# Designing a nanobody against an acyl carrier protein

The target is an acyl carrier protein from Actinomycetes.

Target sequence: MPESTTGLRERVTGIISDQFDVPSERIRPEATFADLDLDSLALIELAAVLEEELDVQVTDQSVTMNDTLGKVLELLEAKGAAS

Starting nanobody, numbered sequentially along the chain: QVQLQESGGGLVQPGGSLRLSCAASGSISSNDLVGWYRQAPGKQREPVAISLKGGKTHYAEPVKGRFTISRDNAQNKVYLQMNSLKPEDTAVYYCWLLNLKYLERSWGQGTQVTVSS

In silico complex, binder last:
């Protein structure tokens, strides 16, 4: 499981909820993006938003609908997006 | 806030081609996301294609190899070239734009594409 920082998880949750109209209670580290009704192109949109908001490089094809939010949080932390 | 208007839809036979255009009322920044969604009757809206900065493009699996998104930022237009059309491509196609700086989305009104023998 990725080590979650409260600020990063909260911020990513807010982006997913706001931009994709997903109830925040469904957005948890164990959830896959498919569980949140996001498809592969929604993941590309999300990556681009996160890249701009967090000033990190995340727009690639390493994350799929079957990956979890926790994996994305790990990737963001590894890229220095801890704020 | 840009306004978007699609055109180029219509009735076409299976195997045919159409080119959709999307005219923006204002400037499209190179950093903006642009893309296409479609919605068939009784179904949820589904993504089709996305164009990112740097010329990067991504496609939904059902349309890979058949559809091509392009953008002309100087003319404030986005295009979707659709080849080898199938009946399952029948839908209303919407272009959209996401301004990444302000997280503001714009959608067009849609253009009907009907693929029928």
């Amino acid at each position: 499981m990725p080590e979650s920082t409260t600020g990063l998880r909260e911020r990513v949750t807010g982006i997913i909820s706001d931009q994709f109209d997903v109830p925040s209670e469904r957005i948890r580290p164990e959830a896959t993006f498919a569980d949140l009704d996001l498809d592969s192109l929604a993941l590309i949109e999300l990556a681009a938003v996160l890249e701009e908001e967090l000033d990190v490089q995340v727009t690639d094809q390493s994350v799929t609908m079957n990956d979890t939010l926790g994996k994305v949080l790990e990737l963001l932390e590894a890229k220095g997006a801890a704020s | 806030q840009v306004q978007l208007q699609e055109s180029g839809g219509g009735l076409v036979q299976p195997g045919g081609s159409l080119r959709l255009s999307c005219a923006a009322s204002g400037s499209i920044s190179s950093n903006d996301l642009v893309g296409w969604y479609r919605q068939a009757p009784g179904k949820q809206r589904e993504p089709v294609a996305i164009s990112l900065k740097g010329g990067k493009t991504h496609y939904a699996e059902p349309v890979k190899g058949r559809f091509t998104i392009s953008r002309d930022n100087a003319q404030n237009k986005v295009y979707l070239q659709m080849n080898s059309l199938k009946p399952e491509d029948t839908a209303v196609y919407y272009c959209w734009l996401l301004n990444l700086k302000y997280l503001e989305r714009s959608w067009g009104q849609g253009t009907q594409v009907t693929v029928s023998s």

All structures and effects described here come from computation, not from experiment.

## CDR2 and CDR3 along the target's helices

Q: What does I50D/L98F/L103R do to the starting nanobody?

A: This mutant is predicted to bind more tightly and becomes the reference, on which further swaps are made. In CDR3, F98 packs against target E45 and V49, where leucine only grazed the surface. R103 keeps leucine's packing and adds salt bridges to target E52 and E53. In CDR2, position 50 gives up its contact with target E45. The pose shifts, and framework Y37 gains a hydrogen bond to target S40. Fuller packing and complementary charge plausibly both contribute.

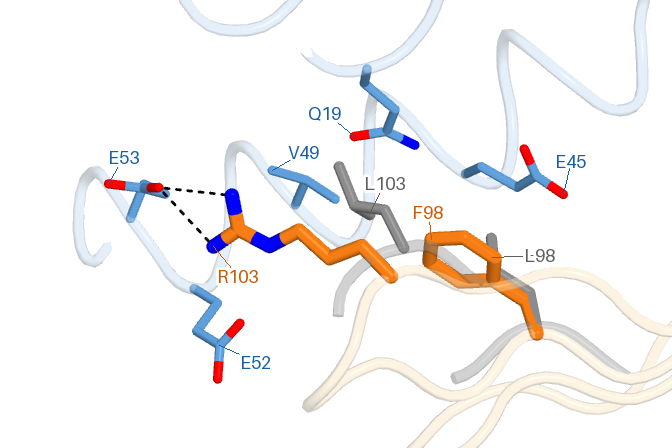
L103R and L98F near target Q19, E45, V49, E52 and E53, with the old binder overlaid on the new pose; old side chains are gray, new ones orange and target residues blue. Only one of the repeated predictions is pictured each time, with dashes for its possible hydrogen bonds; the text counts only contacts that most of the models share.

Q: How does S29F/K53R compare?

A: Predicted binding is essentially unchanged, so the reference stays. In CDR2, R53 forms salt bridges with target E51 and E52 that lysine did not, but binder Y37 loses target L41. Position 29 makes no steady contact either way. New salt bridges need not bring a net gain.

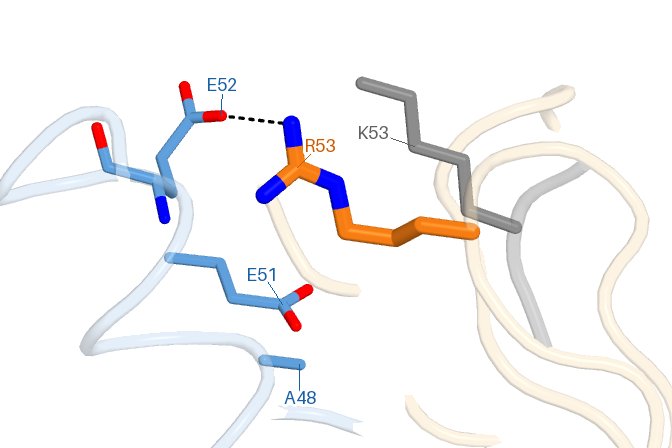
K53R beside target A48, E51 and E52.

Q: And L100I/E104S, both in CDR3?

A: The pair is predicted to be tolerated, without displacing the reference. Isoleucine covers target A48, V49 and E52 just as leucine does, suggesting that either shape fits. Neither residue at 104 holds a target contact.

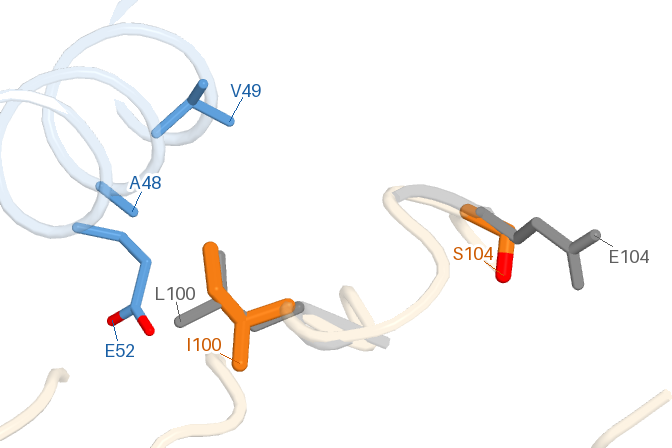
L100I/E104S with target A48, V49 and E52.

## Around target L41, I44, A48 and V49

Q: What happens with L33K/F98Y/L100A?

A: The modelled interface deteriorates sharply, and no reliable pose emerges. In the reference, CDR1's L33 rests on target I44 and A48, while binder F98 and L100 cover target V49. Adding a charge and a hydroxyl while shortening a side chain probably spoils this hydrophobic patch.

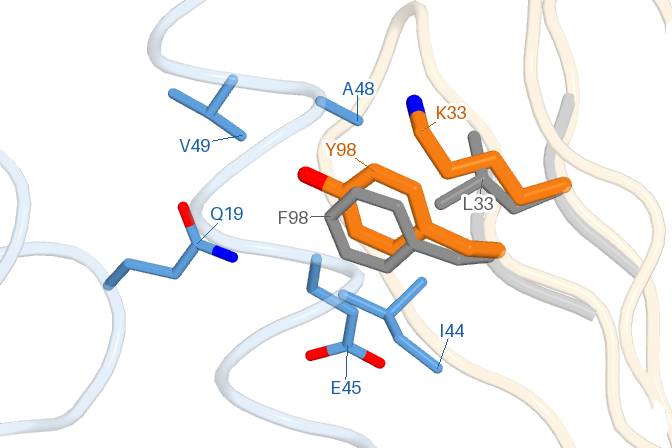
L33K and F98Y, overlaid on the reference pose, with target Q19, I44, E45, A48 and V49.

Q: Where does L33Y/H58V lead?

A: It is predicted to bind far more weakly. Y33 keeps leucine's partners, reaches target T59 and hydrogen-bonds to target E51, while position 58 has no steady contact before or after. The contacts do not explain the loss.

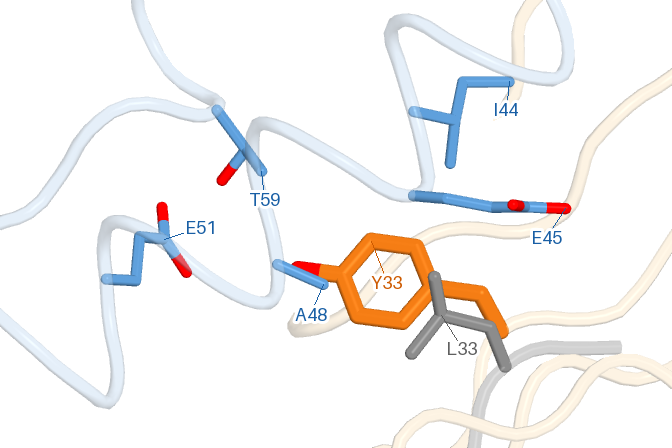
L33Y among target I44, E45, A48, E51 and T59.

Q: What about L100F/R105V?

A: These swaps are predicted to be severely damaging, leaving the pose uncertain. In the reference, CDR3's R105 lies against target L41 and forms a salt bridge with target E45, a bridge valine cannot make. Phenylalanine may also be too bulky for leucine's place over target A48 and V49.

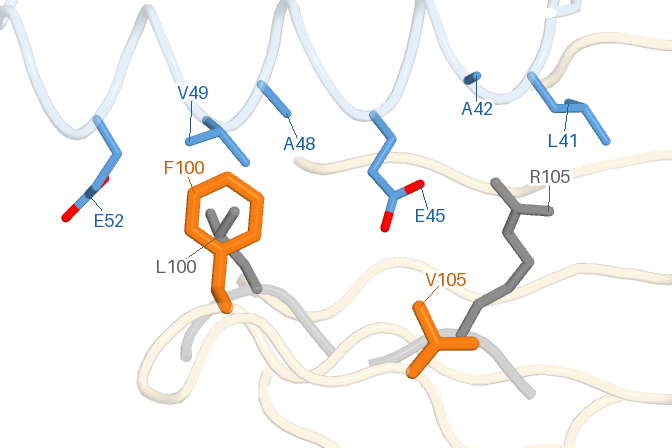
L100F/R105V with target L41, A42, E45, A48, V49 and E52.

Q: How does CDR3 respond to W96F/F98L/R103Y?

A: Predicted binding weakens greatly, and the binder cannot be placed with confidence. The swaps shrink the side chains that covered target L41 and V49 and remove the charge paired with target E52 and E53. Any of these could be responsible.

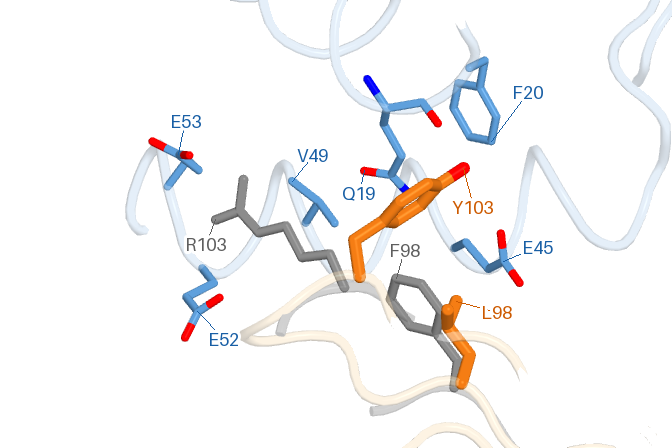
R103Y and F98L, overlaid on the reference pose, with target Q19, F20, E45, V49, E52 and E53.

## The loops around target I44

Q: What is the effect of V34M/D50I/G54D?

A: This mutant is predicted to bind more weakly. I50 packs against target I44, which aspartate only brushed, but binder L33 loses that residue and binder Y37 loses its bond to target S40. Positions 34 and 54 make no steady contact. One hydrophobic contact may come at its neighbours' expense.

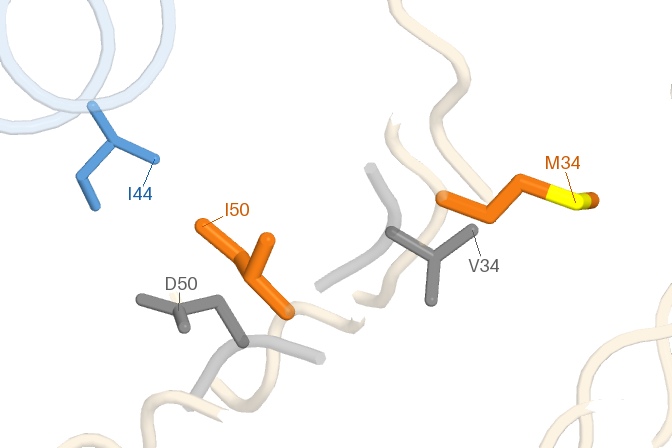
D50I and V34M, shown with target I44.

Q: How does S29Y/D50I/F98L fare?

A: The modelled interface deteriorates and the pose shifts. Y29 finds no partner, I50 only skims target I44, and the same L33 and Y37 contacts disappear from the binder. Its L98 and R103 both lose target V49, suggesting that the phenylalanine ring helps seat CDR3.

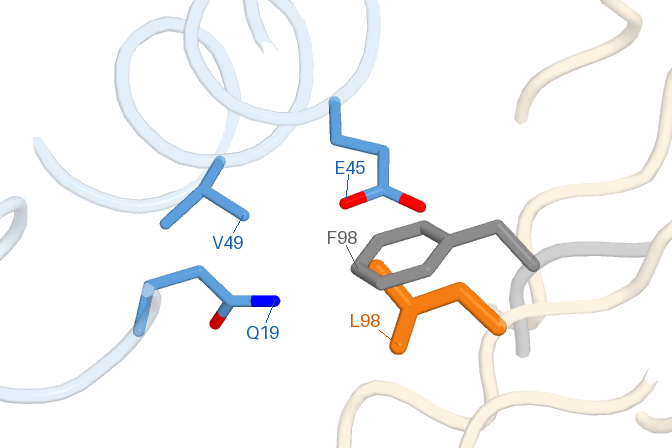
F98L near target Q19, E45 and V49.

Q: What follows from W96P/L100I?

A: The pair is predicted to weaken binding drastically, with no dependable pose. Since L100I was tolerated earlier, proline is the likely cause. It removes the ring that lay against target L41 and may distort the backbone at the base of CDR3.

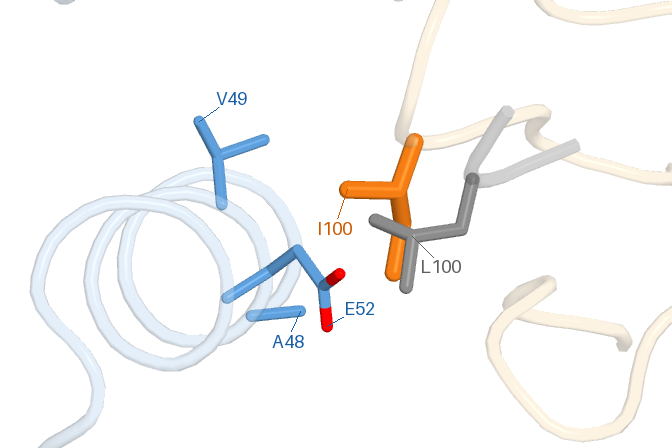
L100I with target A48, V49 and E52.

Q: Now consider D50I/K56R/F98L: what changes?

A: Weaker binding is predicted. In CDR2, R56 turns a marginal contact into a salt bridge with target E51 and a hydrogen bond to target T59, and I50 packs on target I44. However, L98 hardly reaches target V49, and the binder's L33 and Y37 contacts go again. That recurring loss accompanies every D50I mutant, hinting that aspartate favors a better seating.

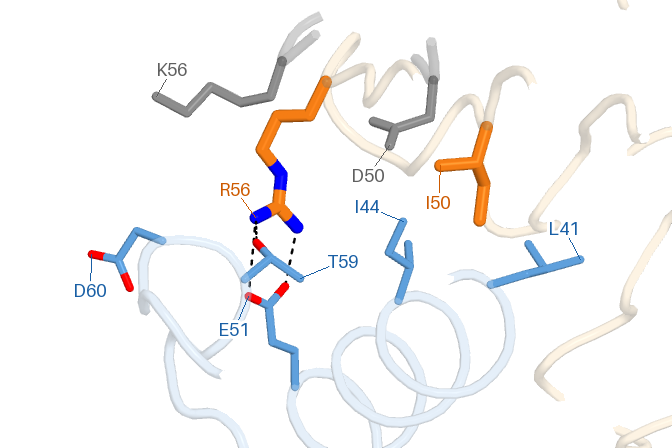
K56R and D50I with target L41, I44, E51, T59 and D60.

Q: What comes of L33Y/T57Q/E104S?

A: It is predicted to be strongly damaging, and the reference stays. Y33 again bonds to target E51 but loses target I44, while binder Y37 and R105 lose target S40 and L41, respectively. Positions 57 and 104 make no steady contact. Both L33Y mutants do poorly, so tyrosine may be too large here.

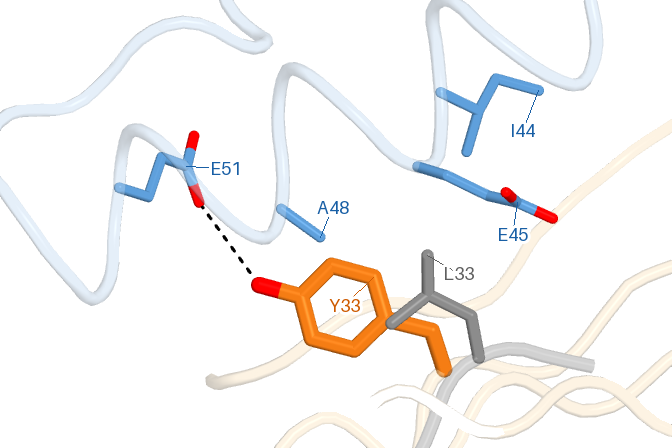
L33Y with target I44, E45, A48 and E51.

## Target A48 and the nearby glutamates

Q: What does K53R/G55D/L100I do?

A: The modelled interface improves, and this mutant becomes the reference. R53 gains a salt bridge to target E52, I100 keeps leucine's contacts, and binder R103 adds a backbone hydrogen bond with target Q19. D55 has no steady partner. K53R and L100I each appeared in a neutral mutant, so the gain may come from their combination or indirectly from G55D.

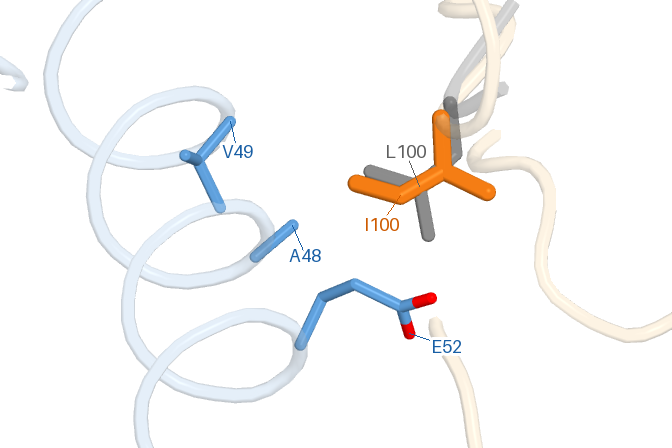
L100I against target A48, V49 and E52.

Q: How does L33V/I100L compare with that?

A: Much weaker binding is predicted. The shorter V33 scarcely reaches target I44 and A48, whereas L100 keeps isoleucine's contacts. Binder R103 also loses target E53 and its backbone bond with target Q19. Because leucine served at 100 before, underfilling position 33 is the likelier problem.

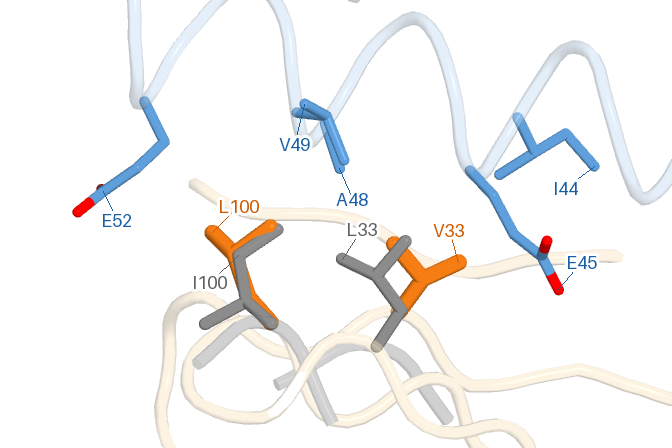
I100L and L33V with target I44, E45, A48, V49 and E52.

Q: And D50E/F98L/R105G?

A: The modelled interface deteriorates badly, yielding no trustworthy pose. Glycine removes R105's packing on target L41 and its salt bridge to target E45. Leucine offers less cover for target V49, and a longer acid at 50 may be unwelcome on this acidic surface.

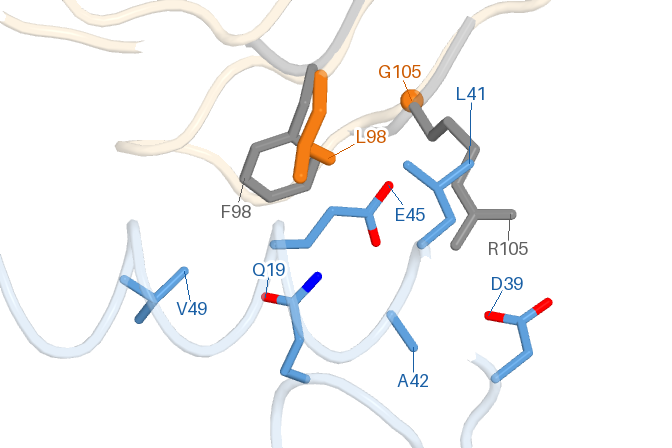
F98L and R105G, overlaid on the reference pose, with target Q19, D39, L41, A42, E45 and V49.

Q: What happens in CDR1 with L33I/V34M?

A: The pair is predicted to be advantageous and becomes the reference. I33 keeps target I44 and A48, and M34 makes no steady contact. Binder N31 gains a hydrogen bond to target E52, and framework R45 gains a salt bridge to target D39 and packing on target L41, although a few other contacts go. A subtle reseating could explain this, but neither swap is tested alone.

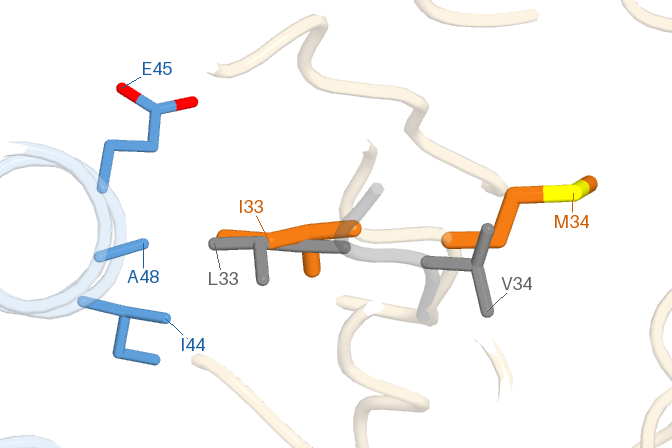
L33I/V34M with target I44, E45 and A48.

Q: What does L52E/R53H/R103Y do?

A: It is predicted to weaken binding greatly, with no convincing pose, so the reference stays. The swaps remove arginines that paired with target E51, E52, D18 and E53, and put an acid where leucine packed against target T59. Lost charge complementarity is a reasonable explanation.

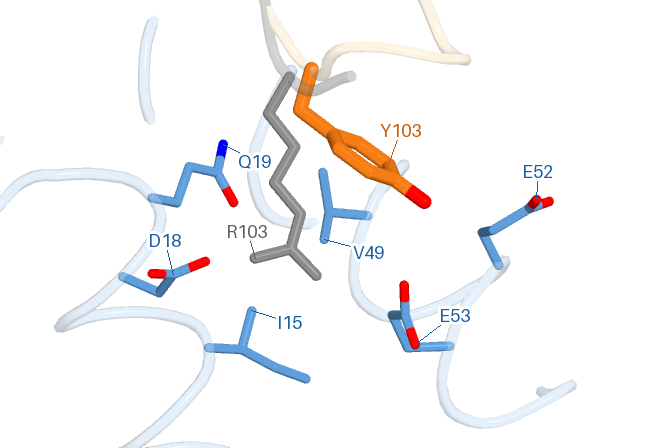
R103Y, overlaid on the reference pose, with target I15, D18, Q19, V49, E52 and E53.

## The whole interface

The best design carries L33I/V34M/I50D/K53R/G55D/L98F/L100I/L103R. It has a confidently modelled interface and is predicted to bind far more tightly than the starting nanobody.

Final sequence: QVQLQESGGGLVQPGGSLRLSCAASGSISSNDIMGWYRQAPGKQREPVADSLRGDKTHYAEPVKGRFTISRDNAQNKVYLQMNSLKPEDTAVYYCWLFNIKYRERSWGQGTQVTVSS

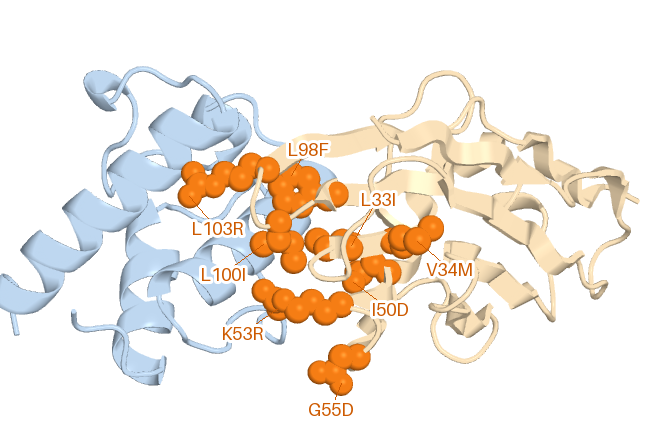
The final complex, with the target pale blue, the binder pale orange and side chains that differ from the start as orange spheres.

The predictions favor close hydrophobic packing on target L41, I44, A48 and V49. On the binder, that means isoleucine or leucine at 33 and 100, tryptophan at 96 and phenylalanine at 98. Around that patch they favor positive charge: binder R45 for target D39, R105 for E45, R53 and K56 for the E51/E52 pair, and R103 for D18 and E53. At binder position 50, mutants with aspartate do better than those with isoleucine, despite its minimal contact.

The predictions disfavor lysine, tyrosine or valine at 33, smaller side chains at 96 or 98, alanine or phenylalanine at 100, and loss of R103 or R105. Because the swaps always come in groups, these preferences remain inferences.